A lone phenylalanine marks one end of the binding site on this target, a SAP domain-containing protein from Pleosporomycetidae. From there, a largely helical surface presents leucines and isoleucines bordered by charged side chains.

Target sequence: MENVAPQPEPQPGPQPDFQRLTGALQDIATEYEKLVNLPPIAESAAIMQHIQEMQRQIQQTRTDITTDRRVTEYNSIARIQNSSVRKSDTPLTALRDYTTNADIPGFPATSAHLSNMSGPALDNVLTALGLPTNGSTEEKEKELRFYIGLKDPY

Starting minibinder, 93 residues: SEESLIEEEELKIRKRINEDIQEALSIYMEALEKGLYERRLFEIMYELVSEFMKENDEIIVNVKGKEIKLDKEDAKEFFEKAEKKIDEYEKSQ

The predicted pose of the binder on its target:
Amino acid sequence: MENVAPQPEPQPGPQPDFQRLTGALQDIATEYEKLVNLPPIAESAAIMQHIQEMQRQIQQTRTDITTDRRVTEYNSIARIQNSSVRKSDTPLTALRDYTTNADIPGFPATSAHLSNMSGPALDNVLTALGLPTNGSTEEKEKELRFYIGLKDPY
Amino acid sequence: SEESLIEEEELKIRKRINEDIQEALSIYMEALEKGLYERRLFEIMYELVSEFMKENDEIIVNVKGKEIKLDKEDAKEFFEKAEKKIDEYEKSQ
């Protein structure tokens, strides 16, 4: 049986307003650069520092939001793929760290492996997914199982 | 004179900066309504509008096709409400 064909990745969410805003802010920074380049215009050092900081903050914001959107989309698809898993030894699609979009060391390979995870191993994966780590080992396992898209076994 | 031409060019650039700040605030107001609760963007917008208001009594924005004039008190109120929304969003994370 062939698995469901990969779907094209969905576009990021409310991208038009974010891109319009950051573009407008970059245009402002560009105009300030023209201002500080005018010959014998005093006053430019403080303005240049503010422009440079603004440009750094815009770039960091773009990077953070892009990473968040990519990992949110990736993990949503992974949950969908995991929702079709019916056997305890079927390979899971691993979710990624919610802040970095990187692989999560120790993510369980199968539902059976998830069932055997220690409390500290669960804490590592839950933290990487931005989930609470309070509660018993059993509660942590249930939360992780539910979050990664696994259905209740019958 | 060369100095006059440089002063004229400075004024043109500063006028364009002021126009761009008004456009950016218009965009920011719409983005905030749609849930763009990003503190770094708030801080950038707050600083730009604060500098604008040092030399201007009103800032003109266009939100959903309507032109709106904001004085210093209107701008202050907008940013206070925006920061409160961002604070609430961050606490819920």

All structures and binding effects here come from computation rather than measurement, and they may be mistaken. Each round mutates the parent, the best design so far, which at first is the starting binder.

## Round 1

What happens when I17T in the binder's first helix joins R40Y and E47K in its second?

Prediction: The design ranks far lower and is dropped, with no reliable pose. In the parent, I17 rests against target E31 and Y32, R40 forms a salt bridge with target D64, and E47 grazes target H50. Threonine offers less nonpolar surface and tyrosine has no positive charge, so either could contribute.

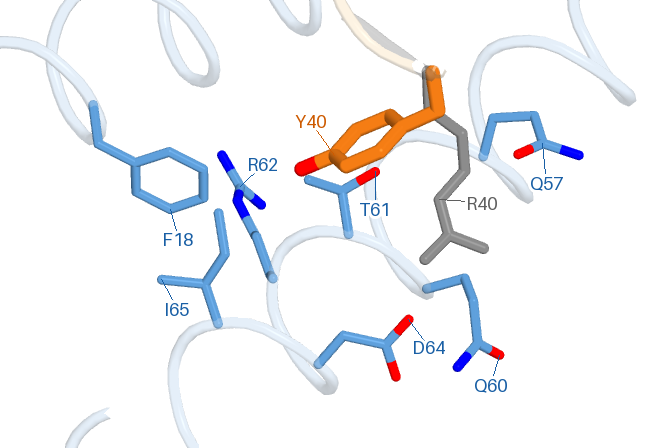
R40Y on the parent's pose near target Q60, T61 and D64, with the old side chain gray, the new one orange and target residues blue. These views use one predicted model apiece and draw its polar contacts as dashes; a bond that most other predictions lack is treated as absent in the text.

## Round 2

What if I17T comes with E30S, further along the first helix?

Prediction: Predicted affinity decreases sharply, and the parent stays. No dependable pose emerges. Binder E30 pairs with target R20 in the parent, and a short, neutral serine cannot supply that salt bridge. Its effect cannot be separated from that of I17T.

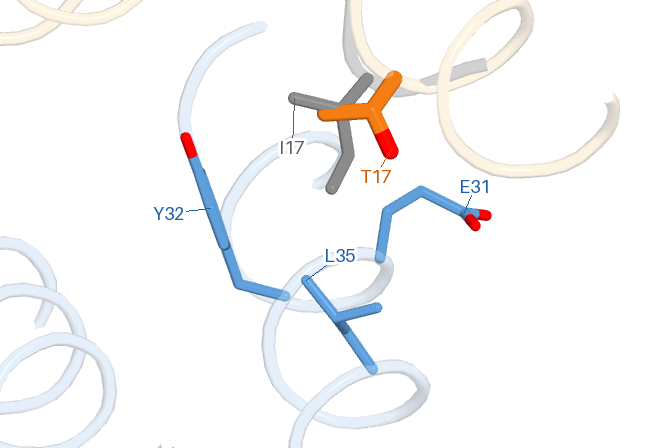
I17T on the parent's pose, beside target E31, Y32 and L35.

## Round 3

How does I17T fare alongside L48M in the second helix?

Prediction: This pair ranks far below the parent, finds no convincing pose and is discarded. Binder L48 lies against target I28 and M54. Methionine keeps that position hydrophobic, which casts more suspicion on the recurring, polar threonine.

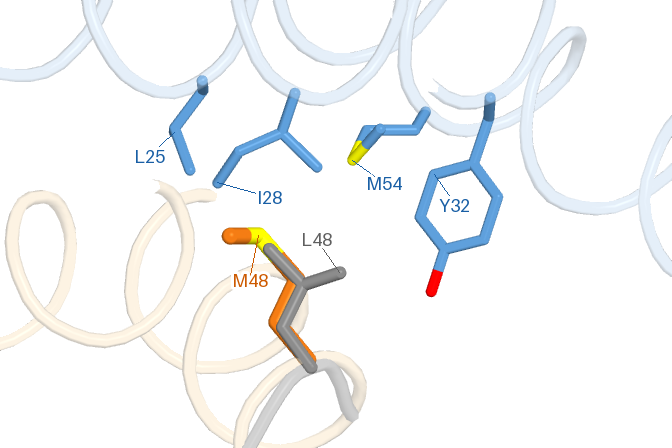
L48M on the parent's pose, among target L25, I28, Y32 and M54.

## Round 4

What follows from I13S in the first helix and E38R in the loop after it?

Prediction: A large decrease in predicted affinity follows, so neither is kept. The pose becomes uncertain. Binder I13 spans target E31, K34, L35 and L38, while E38 only brushes target T61 and I65. Losing isoleucine's broad packing to a small, polar serine seems the likelier cause.

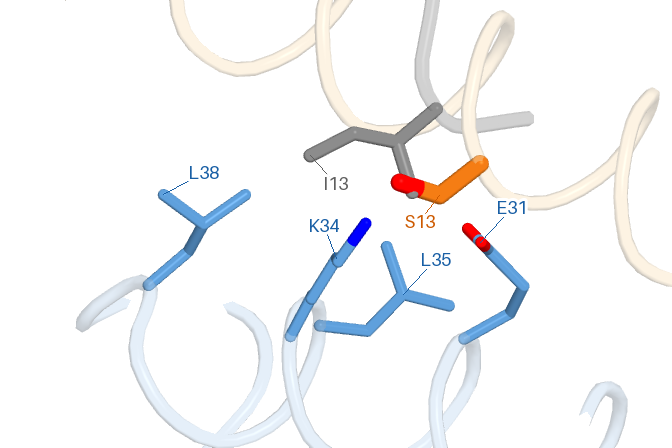
I13S beside target E31, K34, L35 and L38.

## Round 5

Consider I21E in the first helix, L36F in the loop and R40L in the second helix: where do they lead?

Prediction: The variant ranks much lower and is set aside, without a trustworthy pose. In the parent, I21 skims target I28 and L36 meets target F18. The mutations put a charge near a hydrophobic side chain, enlarge the loop residue and remove R40's salt bridge to target D64, and their effects cannot be untangled.

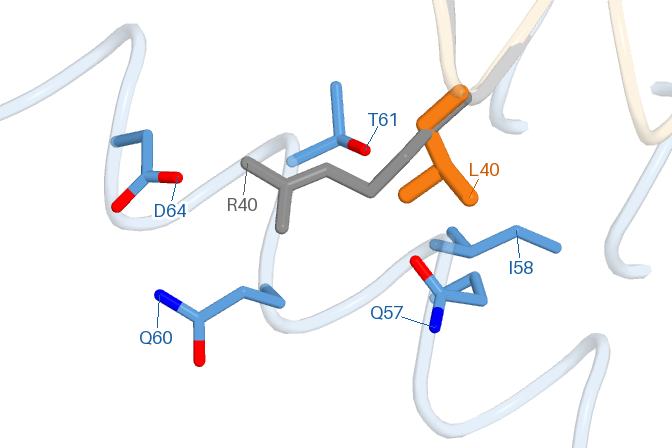
R40L on the parent's pose, near target Q57, Q60, T61 and D64.

## Round 6

What do R14L, I17T and K34A, all in the first helix, do together?

Prediction: Predicted affinity decreases steeply, and the parent stands. No pose is well supported. Binder R14 leans on target L35, and binder K34 forms a salt bridge with target D17, which alanine cannot do. I17T is again a suspect, though it is never tested alone.

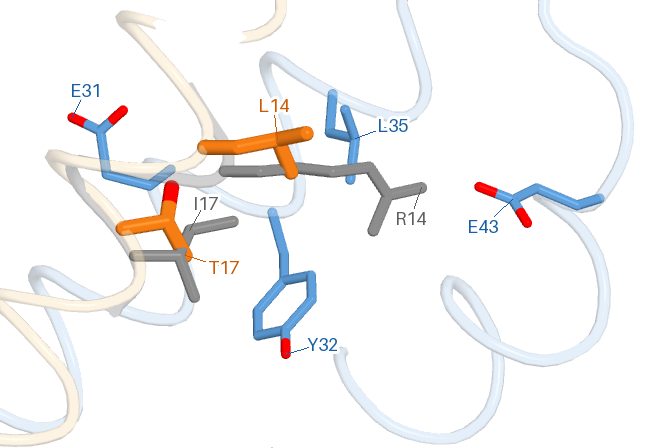
I17T and R14L on the parent's pose, near target E31, Y32, L35 and E43.

## Round 7

How does the first helix respond to I21S and Y28I?

Prediction: The design ranks far lower, lacks a credible pose and goes no further. Binder Y28 packs against target L21, while I21 has just a glancing contact with target I28. Both replacements are smaller and might leave gaps at the interface or within the binder.

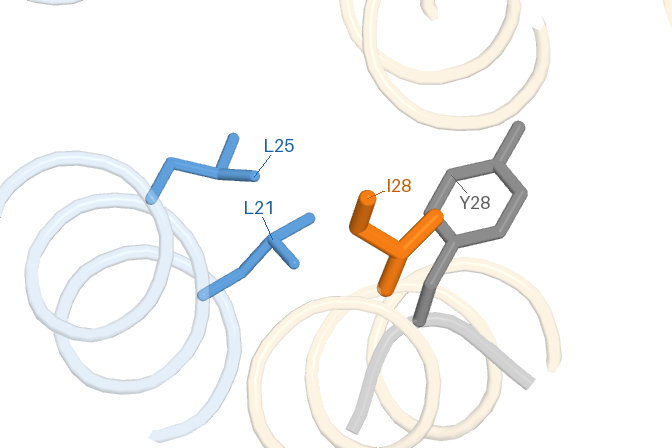
Y28I on the parent's pose, next to target L21 and L25.

## Round 8

What about I13W and K34H, both in the first helix?

Prediction: They are rejected, with a large decrease in predicted affinity. The pose is unresolved. Tryptophan may be too bulky for I13's place by target L35 and L38, and mostly neutral histidine is a poor partner for target D17. Taken with serine's result, this suggests that binder position 13 prefers a medium-sized hydrophobe.

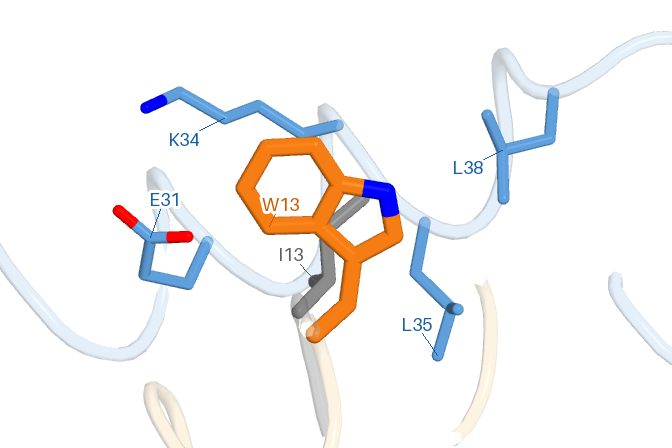
I13W on the parent's pose, beside target E31, K34, L35 and L38.

## Round 9

Where does the design stand with R14L and E30K in the first helix?

Prediction: It ranks well below the parent, which is retained. No firm pose is found. Leucine could in principle take over R14's packing on target L35, but lysine puts a positive charge where E30 attracts target R20. Both replacements of E30 remove that attraction, a plausible shared cost.

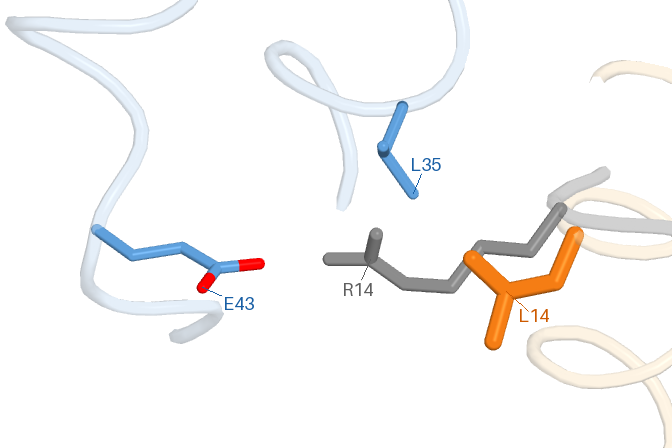
R14L on the parent's pose, near target L35 and E43.

## Round 10

What comes of L32F in the first helix and L36Y in the loop?

Prediction: The design ranks higher and becomes the parent. Where L36 touches target F18, Y36 covers both F18 and P16, and aromatic rings suit proline and phenylalanine surfaces. Binder position 32 has no lasting target contact either way, so tyrosine is the likelier contributor, although L32F could act indirectly. Binder K34 trades its salt bridge with target D17 for a hydrogen bond to the backbone of target Q15.

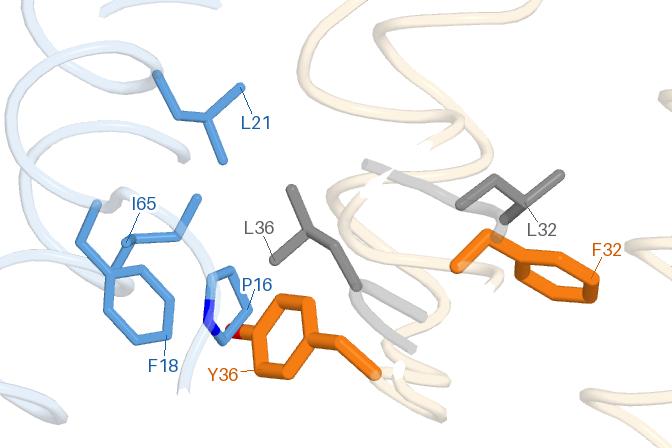
L36Y and L32F, with target P16, F18, L21 and I65.

## Round 11

How do E3L near the binder's N-terminus and I44L in the second helix change things?

Prediction: Predicted affinity increases, and both are carried forward. In the parent, I44 sits against target Q57, I58 and T61. L44 keeps these and reaches target L25, perhaps because leucine branches further from the backbone. Position 3 makes no persistent target contact, though an indirect effect remains possible.

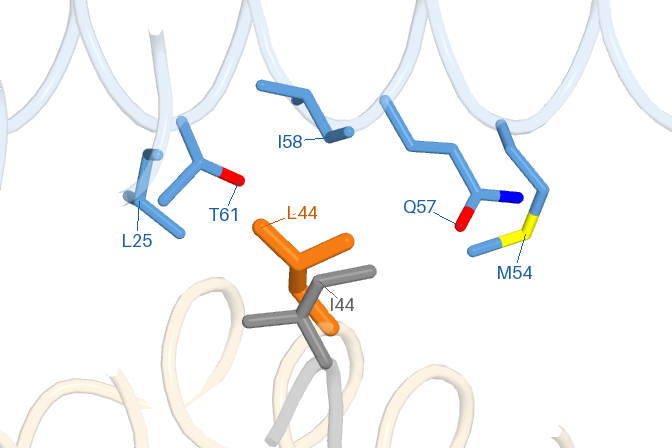
I44L among target L25, M54, Q57, I58 and T61.

## Round 12

What is the effect of I27V in the first helix, E38N in the loop and F78Y in the third helix?

Prediction: The combination ranks higher, making it the new parent. Binder V27 preserves the packing on target R20 and L21, and position 78 remains without a steady target contact. Unlike E38, N38 hydrogen bonds to target D68, as Y36 now does too while also reaching target L21. A neutral donor plausibly suits aspartate better than another acid does, but no mutation is isolated.

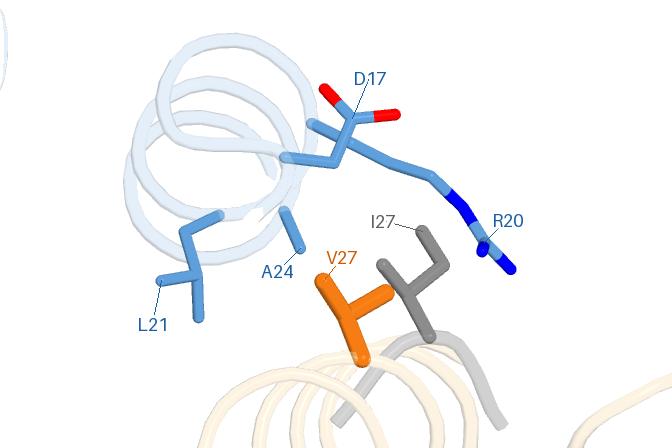
I27V near target D17, R20, L21 and A24.

## Round 13

What do D20G and K34M bring to the first helix?

Prediction: The ranking is about the same, so the parent stays. Glycine removes binder D20's negative charge near target D27 and E31, but also most of its packing on target D27 and I28. Methionine exchanges the hydrogen bond to target Q15 for packing on Q15 and P16. Gains and losses may cancel.

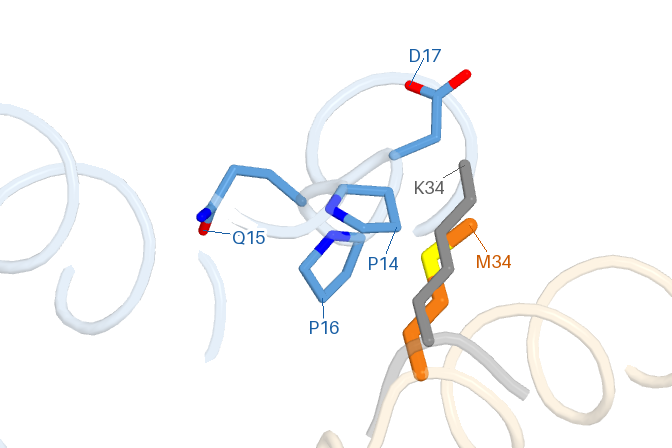
K34M beside target P14, Q15, P16 and D17.

## Round 14

And if the same positions take D20L and K34A?

Prediction: Predicted affinity is essentially unchanged, and neither is adopted. Binder L20 keeps the contacts with target D27 and I28 without the like charge. A34 gives up the Q15 hydrogen bond and touches target P16, while Y36 loses target P16 and L21. Lysine at binder position 34 appears dispensable in this parent.

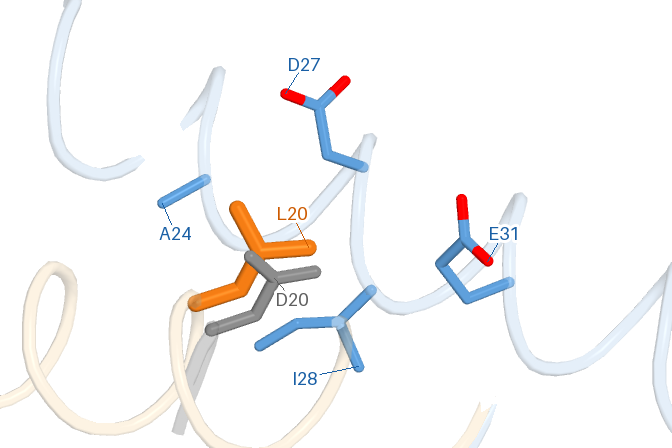
D20L near target A24, D27, I28 and E31.

## Round 15

How do E23D, R40E and Y89L, one in each helix, play out?

Prediction: The design ranks far lower and is abandoned. Binder D23 retains the salt bridge to target R20, and Y89 has only faint contacts with target Y98 and G130 to lose. R40, however, hydrogen bonds to target Q60 and pairs with D64, whereas E40 sets acid beside acid. N38's bond to target D68 also disappears. Charge reversal is the likeliest explanation, consistent with the poor showing of both other variants lacking R40.

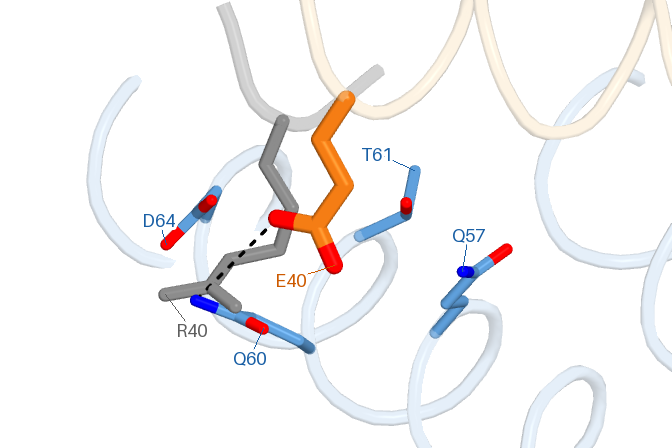
R40E near target Q57, Q60, T61 and D64.

## Round 16

What results from E10V in the first helix and E47D in the second?

Prediction: The variant ranks roughly level with the parent, which remains in place. Binder V10 touches target L38 as E10 does. The shorter D47 leaves target M54 and merely grazes Q57. Elsewhere, binder E9 gains target L38 while I13 loses it, and R14 leaves target L35. These peripheral shifts seem tolerated.

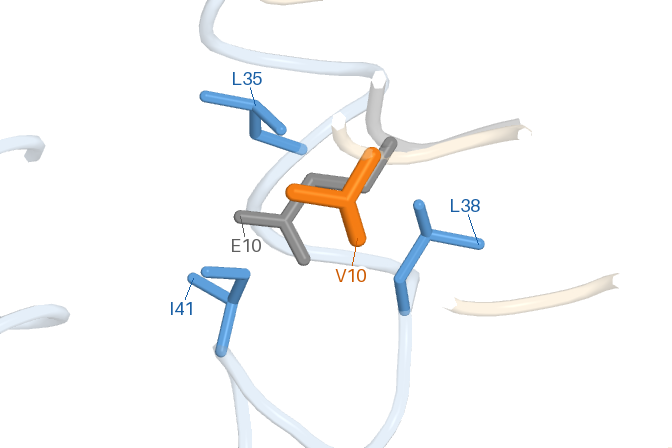
E10V beside target L35, L38 and I41.

## Round 17

What happens with I6L in the first helix and Y36R in the loop?

Prediction: Predicted affinity decreases greatly, so the parent is kept. Binder I6 lies on target P39 and P40, but L6 scarcely reaches P39. Y36 packs against target P16, F18, L21, I65 and D68, whereas R36 only brushes F18. The pose shifts, and the hydrogen bonds to target D68 and Q15 vanish. A flexible, charged arginine probably cannot replace the ring on this largely nonpolar patch, though I6L may share the cost.

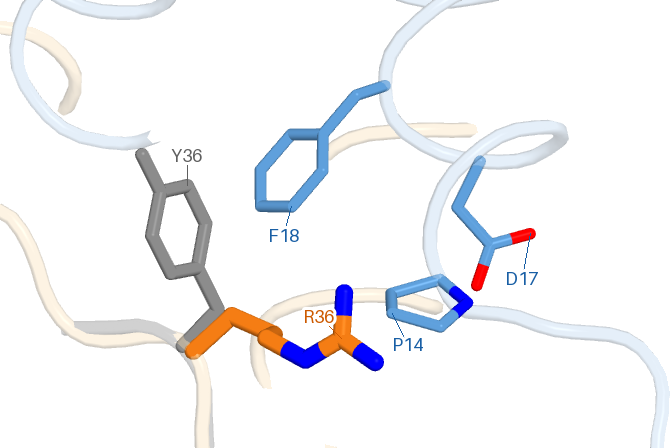
Y36R near target P14, D17 and F18, with the old binder laid onto the new pose.

## What the predictions favor

The best design overall comes from round 12 and carries E3L, I27V, L32F, L36Y, E38N, I44L and F78Y. It ranks far higher than the start, with a confidently modelled interface.

Final sequence: SELSLIEEEELKIRKRINEDIQEALSVYMEAFEKGYYNRRLFELMYELVSEFMKENDEIIVNVKGKEIKLDKEDAKEYFEKAEKKIDEYEKSQ

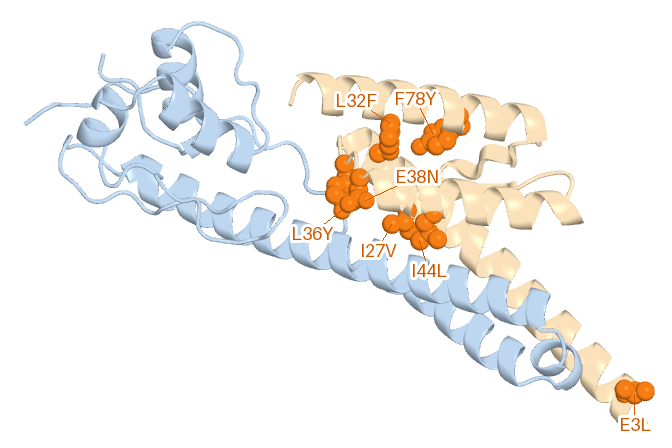
The whole final complex, with the target pale blue, the binder pale orange and side chains that differ from the start as orange spheres.

Mutations always come in groups here, so each preference is an inference. The predictions favor medium-sized hydrophobes along the target's helices: binder I13 on target L35 and L38, I17 on Y32, and leucines at 41, 44 and 48 against target L21, L25, I28, M54 and I58. At binder position 36 they favor tyrosine, whose ring covers target F18 and its neighbors while its hydroxyl can bond to D68.

Around that packing, they favor complementary polar groups: binder R40 for target Q60 and D64, a neutral donor such as N38 for target D68, and acids at binder positions 23 and 30 for target R20. Binder positions 10, 20, 34 and 47 look more forgiving in the improved design.

The changes to avoid, as modelled, are a small polar residue at binder position 13 or 17, a very bulky one at 13, arginine in place of the ring at 36, and any loss or reversal of the charges at 30 and 40.